Side-chain replacements in a nanobody against small ubiquitin-related modifier

The target is small ubiquitin-related modifier (SUMO).

Target sequence: MSEGEEKKEVKPETDHINLKVHGQDGSVVQFKIKRHTALKKLIHAYCERAGVRKEGVRFRFDGNPINENDTPNMLDMDDGDTIDVFQQQTGGRS

Starting nanobody, numbered sequentially along the chain: QVQLVESGGGLVQPGRSLRLSCAASGYDLSKSTMAWYRQAPGKQRELVASIKIDGEEFYADSVKGRFTISRDNGKNTVYLQMNSLKPEDTAVYYCNVIYRGYWGQGTQVTVSS

Predicted complex (target, then binder):
């Protein structure tokens, strides 16, 4: 059974976590976002900063697809976690 | 090896209920955040609900108030109770262990007259 008192409880001491967005070109953009905020704010900010259309990219967390209304809480994201960006139409379809 | 097996899917009329189960072997589900995803034909797989180790539950807006995620650690099983089903809930539903990359094979839910 769990150790209770000896287990270090991981509580968000702040509302915000830092997430790293990895582009396929090796670029990394860091965003600060609240755990309960929809990731669409991060998606929109990334696309605007990177000069790409949202429809042309996909976002994944540890292999799991991210949709606009997902939150860090829903995906159990922690500070320092990485989101990967993939182009939808690079080189055509396979 | 780790295996997740979803069950409980089927064909139902709108307004009806289904309860999905995901039974695990080779992994203790109580140690992870568990999630249900779904994928409709031609769409990307989307997160429907998740439940953290401490029992906190999260839901996609499209299912809030209709779906309930739960777990029974004694049976090493996670559930998705789906009430007031709509045609747009039609999809293959997948069980997932967050951070571990374990996925079940999926169970089909079809909501149609």
């Amino acid at each position: 059974m769990s150790e209770g008192e000896e287990k270090k409880e991981v509580k968000p001491e702040t509302d915000h976590i830092n997430l790293k967005v990895h582009g396929q070109d090796g670029s990394v953009v860091q965003f600060k976002i609240k755990r309960h905020t929809a990731l669409k704010k991060l998606i929109h900010a990334y696309c605007e900063r990177a000069g790409v259309r949202k429809e042309g990219v996909r976002f994944r967390f540890d292999g799991n697809p991210i949709n606009e209304n997902d939150t860090p809480n829903m995906l159990d994201m922690d500070d320092g976690d990485t989101i990967d960006v993939f182009q939808q139409q690079t080189g055509g379809r396979s | 090896q780790v295996q997740l097996v979803e069950s409980g899917g089927g064909l139902v009329q709108p307004g009806r209920s289904l309860r999905l189960s995901c039974a695990a072997s080779g992994y203790d589900l109580s140690k992870s955040t568990m999630a249900w995803y779904r994928q409709a034909p031609g769409k990307q797989r989307e997160l429907v609900a998740s439940i953290k180790i401490d029992g906190e539950e999260f839901y996609a807006d499209s299912v809030k108030g209709r779906f309930t995620i739960s777990r029974d650690n004694g049976k090493n099983t996670v559930y998705l109770q789906m009430n007031s089903l709509k045609p747009e809930d039609t999809a293959v539903y997948y069980c997932n262990v967050i951070y571990r990359g374990y996925w079940g094979q999926g169970t089909q839910v079809t909501v149609s007259s």

All structures and binding effects described here are computed predictions, not measurements.

The first step makes the replacements F58D/I98V/Y99F in the nanobody, and predicted binding is greatly reduced. In the starting design, F58 rests against target N73 and M74, while I98 only grazes the surface. Y99 lies against target F61 and hydrogen bonds to target D81 and the backbone of D76. The variant cannot be placed reliably, so its contacts are unknown. Losing the tyrosine hydroxyl or bringing an aspartate toward an acidic surface could each be costly. The starting design remains the running best.

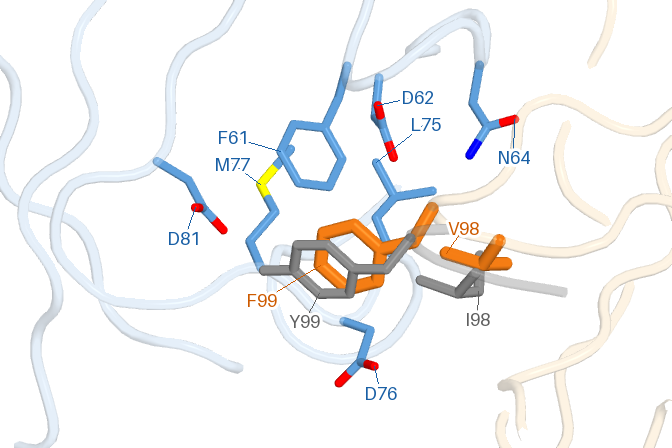
Y99F and I98V near target F61, D76 and D81, with old side chains in gray, new ones in orange and target residues in blue. In every panel, a dashed line is a polar contact in that particular model; only those that persist from model to model count as bonds in the text.

T33K, in CDR1, underperforms in silico by a wide margin. The threonine touches target D76 and hydrogen bonds to it. Lysine might seem a natural partner for that aspartate, but no dependable binding arrangement emerges, perhaps because the side chain is too long for the space. T33 stays.

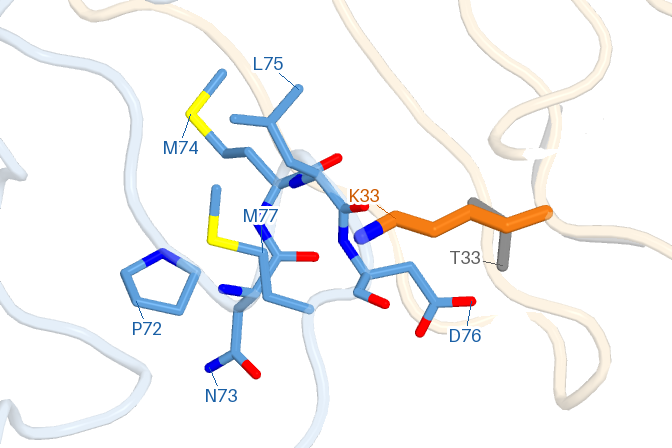
T33K beside target D76, with the variant laid onto the earlier design's pose.

With Y99R, in CDR3, predicted binding is greatly improved. Arginine keeps the tyrosine's contact with target F61 and its hydrogen bond to the D76 backbone. Where tyrosine offered target D81 a hydrogen bond, arginine forms salt bridges with D78 and D81. A long, positively charged side chain appears well suited to this acidic loop, enough to outweigh a lost backbone hydrogen bond between binder R45 and target N67. This design becomes the running best, and R99 is carried forward.

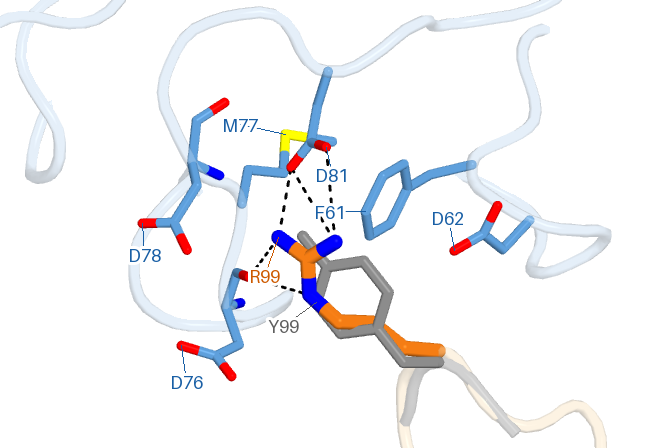
Y99R among target F61, D76, D78 and D81.

L29I/S32G/D54S is expected to be a much weaker binder than the running best and is set aside. None of these CDR1 and CDR2 positions holds a lasting contact with the target before or after, so the contacts do not explain the result. An effect on loop shape is possible.

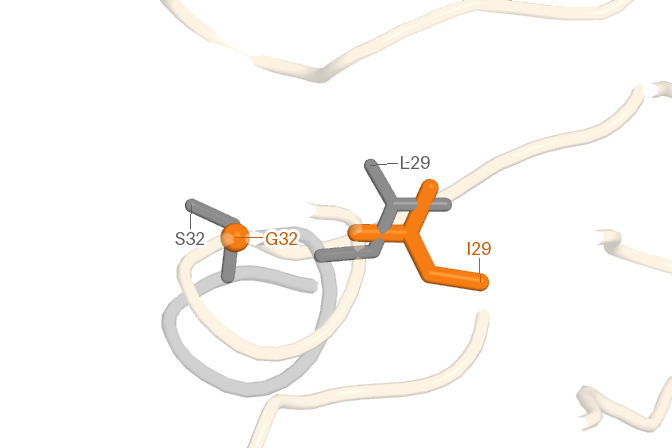
L29I and S32G, with no target residue close enough to be drawn.

I98L leaves predicted binding essentially unchanged. Both isomers sit against target L75, a suitably hydrophobic partner for this CDR3 position. Elsewhere, binder R45 regains its backbone hydrogen bond to target N67, while binder Y37 loses touch with target P65. The running best keeps I98.

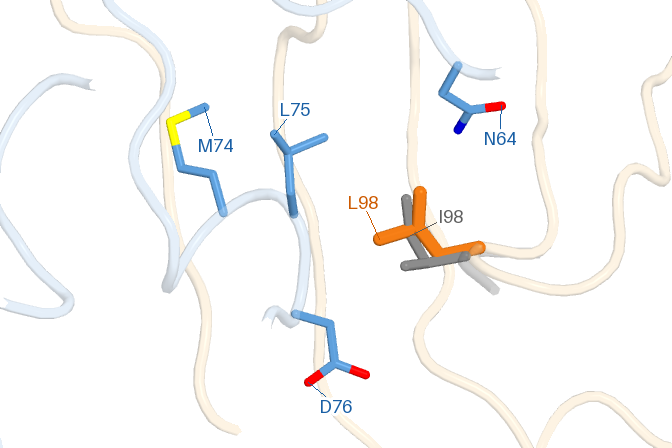
I98L next to target M74, L75 and D76.

T33A performs about as well in silico as the running best. Alanine still touches target D76 but cannot hydrogen bond through its side chain, and binder R99 gains a salt bridge to the same aspartate. The threonine's hydrogen bond thus seems either dispensable or compensated. The running best stays as it is.

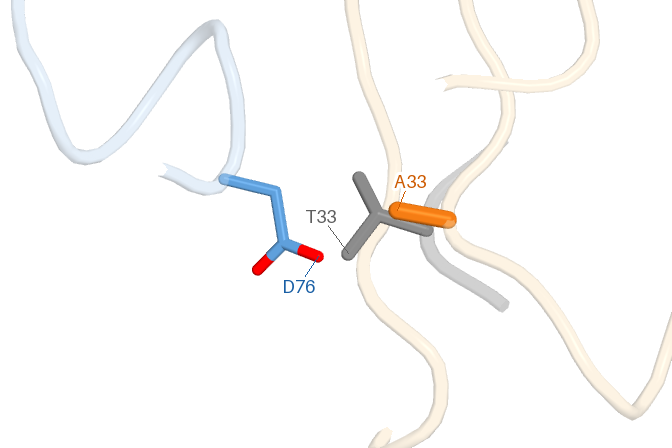
T33A beside target D76.

For T33M/S50T/R99K, predicted binding is sharply reduced. Methionine contacts target M74 and D76 without the hydrogen bond that T33 made, while T50, in CDR2, preserves the serine's bond to the target M74 backbone. Lysine forms a salt bridge with target D76 instead of D78 and D81, and binder K52 loses its hydrogen bond to target N73 and its contact with D76. Positive charge alone may not substitute for arginine's broad guanidinium group, although the other replacements could be responsible. None is kept.

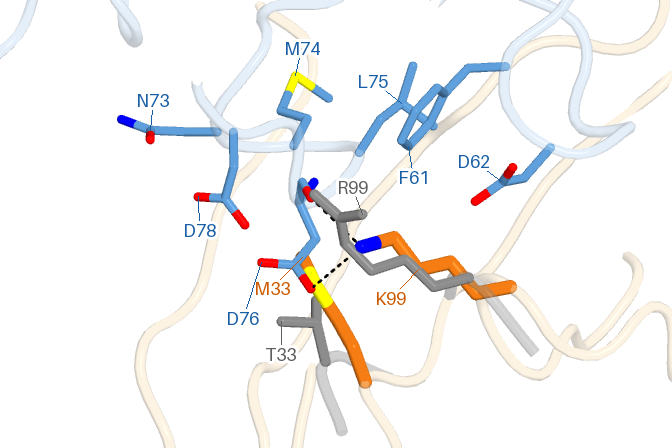
R99K and T33M near target F61, M74, D76 and D78.

T33L/F58W/R99Q falls far below the running best in silico, with no trustworthy model of the complex. Leucine cannot make the threonine's hydrogen bond to target D76, tryptophan needs more room beside target N73 and M74, and neutral glutamine cannot form the arginine's salt bridges. Any of these could contribute.

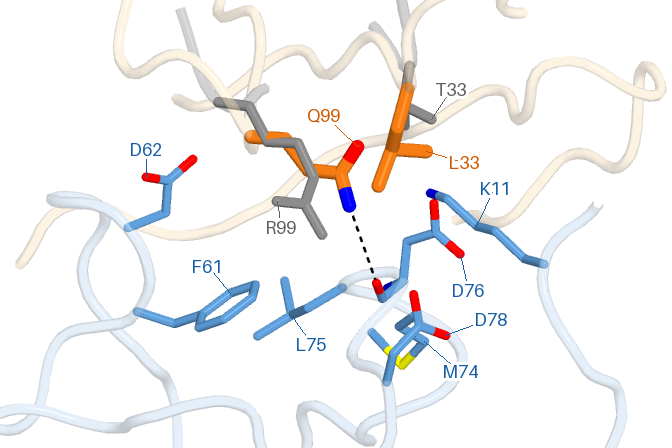
R99Q and T33L near target F61, D76 and D78.

R99W on its own gives a much weaker predicted binder. Tryptophan could in principle lie against target F61, but it has no charge to offer D78 and D81, and the variant finds no convincing position on the target. Together with the earlier tyrosine, this suggests that the site values arginine's charge and reach over aromatic surface. R99 stays.

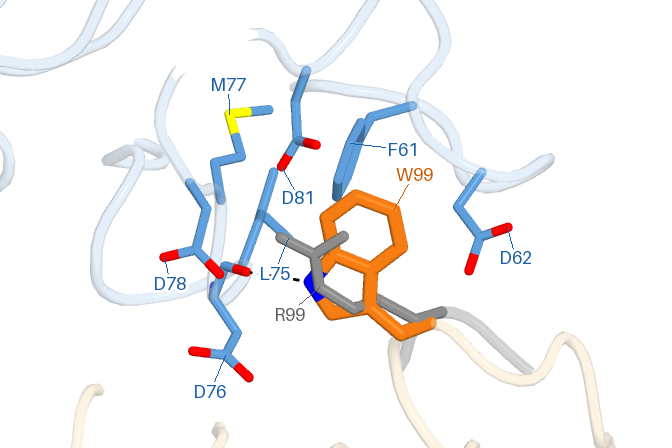
R99W among target F61, D76, D78 and D81.

Predicted binding is also greatly reduced by S50R/I98G/R99I, which is dropped. These replacements remove the serine that bonds to the target M74 backbone, the side chain that covers target L75, and the arginine that pairs with the acidic loop. The new contacts are too uncertain to show which loss matters most.

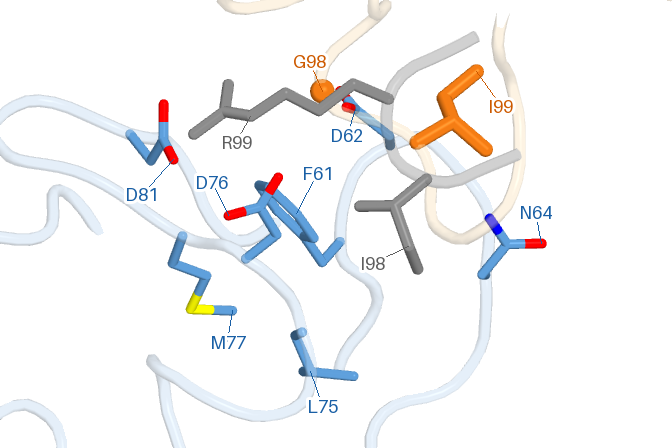
R99I and I98G near target F61, L75, D76 and D81.

K52N/I98L/R99V strongly underperforms the running best in silico. Beforehand, K52 in CDR2 hydrogen bonds to target N73 and leans on D76; afterward, the nanobody has no well-defined placement. Since I98L alone is tolerated, suspicion falls on the other replacements, each of which shortens a side chain and removes a positive charge near target aspartates.

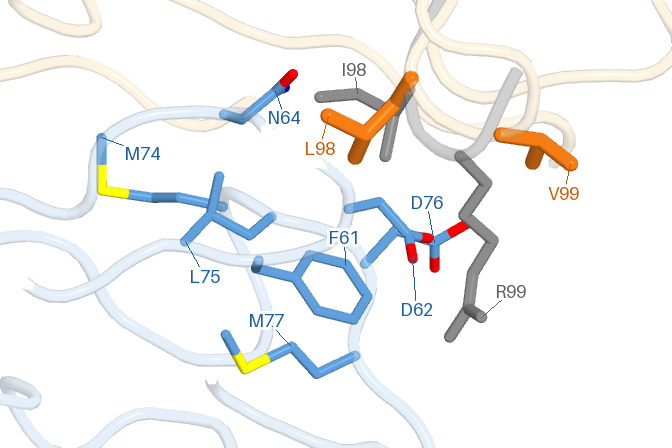
R99V and I98L near target F61, L75 and D76, with the variant laid onto the earlier design's pose.

With Y59S, in CDR2, predicted binding is about the same. Tyrosine and serine alike only brush target M74, which suggests that the ring contributes little to the interface. The replacement is not carried forward.

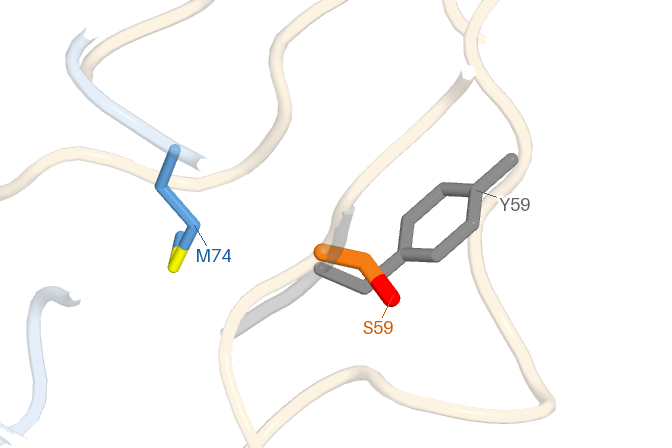
Y59S near target M74.

F58Y comes out level with the running best in silico. Tyrosine lies against target N73 and M74 just as phenylalanine does, and its hydroxyl gains no hydrogen bond to the target. The shared ring probably does the work against this short helix, and F58 is retained.

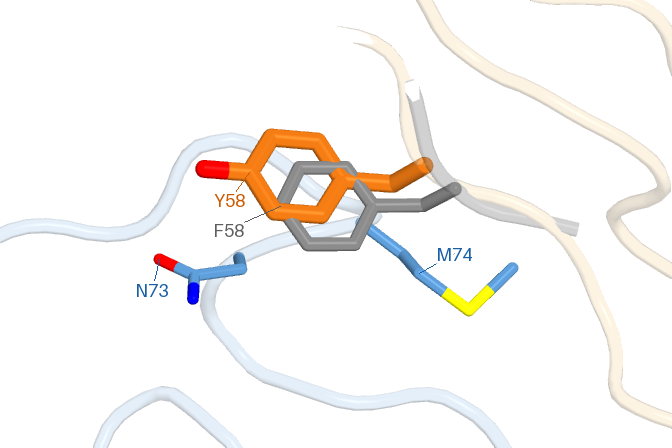
F58Y beside target N73 and M74.

S50R/F58H/Y59R is expected to bind far more weakly and is set aside. The original residues all lie by target M74, and the variant yields no reliable complex. As position 59 tolerates serine, likelier causes are crowding by arginine where S50 met the target backbone, or the smaller, more polar ring at 58.

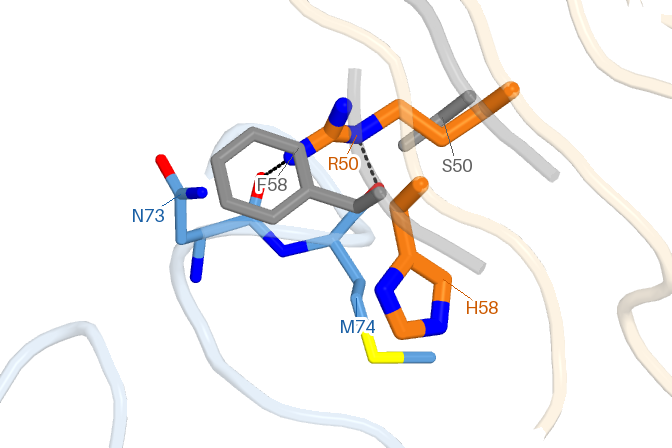
S50R and F58H beside target N73 and M74.

After S50F/Y59H/I98Y, predicted binding is far below that of the running best. Large rings replace the serine bonded to the target M74 backbone and the isoleucine against target L75, while histidine takes a peripheral position. Crowding is plausible, but the bound arrangement is too uncertain to confirm it.

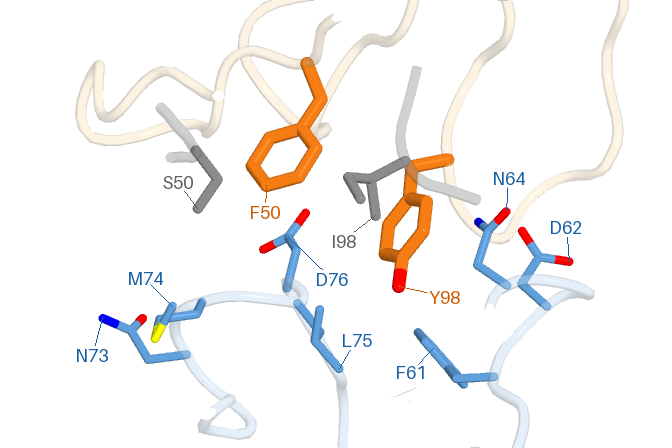
I98Y and S50F near target M74, L75 and D76.

Y59L/N96W/R99H underperforms heavily in silico and is not kept. L59, like the tyrosine, only skims target M74. In CDR3, W96 presses against target N64 where asparagine made a hydrogen bond, and binder Y37 loses both its own bond to N64 and its contact with target P65. H99 still touches target F61, with a hydrogen bond to D81 and a backbone hydrogen bond to D62, but the salt bridges are gone. New contacts from binder Q44 and R45 to target P65 and G63 apparently cannot make up for these losses.

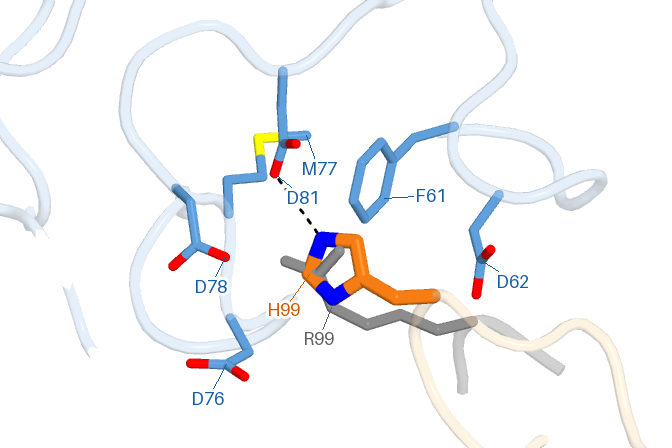
R99H among target F61, D62, D78 and D81.

I98Y alone greatly reduces predicted binding. Tyrosine keeps the contact with target L75, reaches D76 and adds a hydrogen bond to the target M74 backbone, but binder L47, in the framework, loses its contact with L75. The larger ring may disturb the fit of its neighbors, a reminder that a residue can gain contacts while the design as a whole suffers. The running best is unchanged.

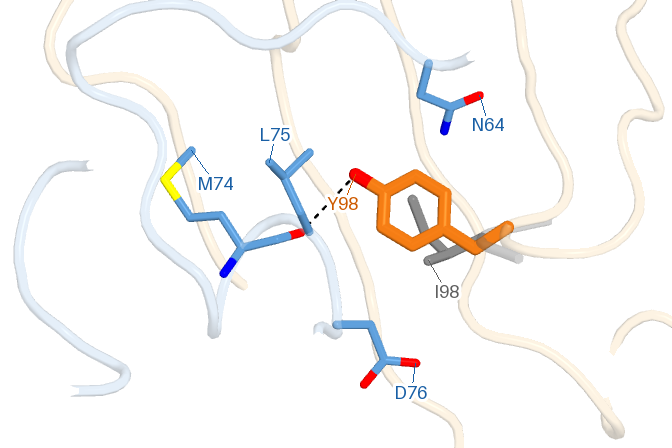
I98Y next to target M74, L75 and D76.

With L29I/T33A/I98L, predicted binding is improved, and this design becomes the running best. Position 29 still makes no consistent target contact, A33 touches target D76 without the threonine's hydrogen bond, and L98 takes over the contact with target L75. Binder R99 now also rests against D76, while binder K52 comes near target R35, a potentially unfavorable meeting of positive charges. T33A and I98L are each neutral alone, and L29I is never tested alone, so no single replacement can take the credit. Small adjustments in fit may be acting together.

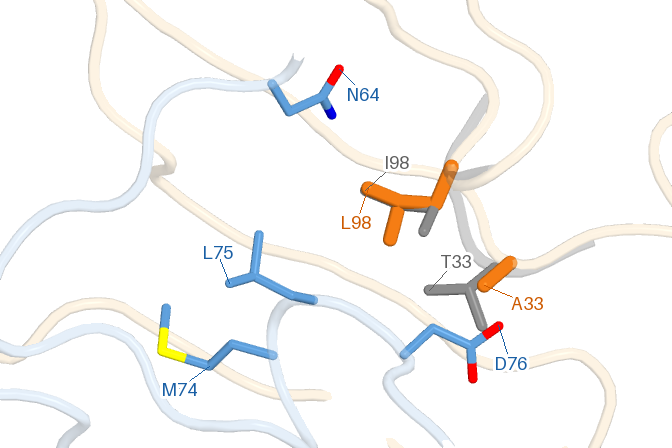
I98L and T33A near target L75 and D76.

The best design overall carries L29I/T33A/I98L/Y99R. Its interface is modelled with confidence, and it is expected to be a much stronger binder than the starting nanobody.

Final sequence: QVQLVESGGGLVQPGRSLRLSCAASGYDISKSAMAWYRQAPGKQRELVASIKIDGEEFYADSVKGRFTISRDNGKNTVYLQMNSLKPEDTAVYYCNVLRRGYWGQGTQVTVSS

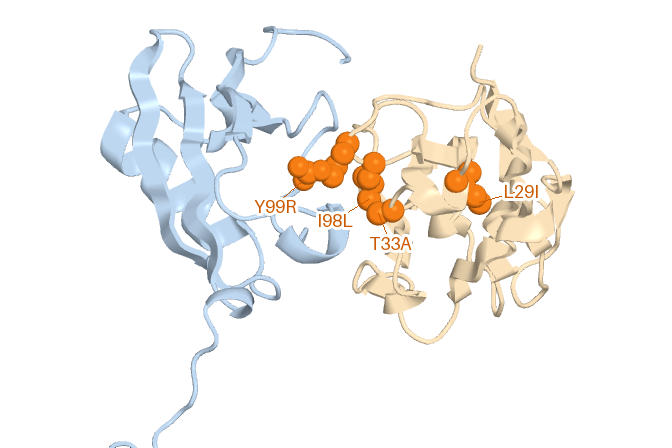
The whole final complex, with the target in pale blue, the binder in pale orange and side chains that differ from the start as orange spheres.

Against this target, the predictions most clearly favor arginine at binder position 99. In the final design it lies against target F61 and D76, hydrogen bonds to the D76 backbone and forms a salt bridge with D81; the earlier bridge to D78 is not seen there. Tyrosine and tryptophan fare much worse in this position, as does every combination that removes the arginine. Nearby, the predictions favor a small residue at binder position 33, alanine or threonine, against target D76, and an aliphatic one at 98, leucine or isoleucine, against target L75. The best result combines A33 and L98 with I29.

Along the target's helix at N73 to L75, the favored binder has phenylalanine or tyrosine at 58, the hydrophobic L47, and hydrogen bonds from S50 and K52. Binder Y37, N96 and W103 surround target N64. Apart from 58, these positions are never varied alone, so their preferences are less certain. The predictions argue against lysine at 33 and tyrosine at 98 and, more tentatively, against bulky side chains at 33, 50 or 96, where compact residues already meet the target.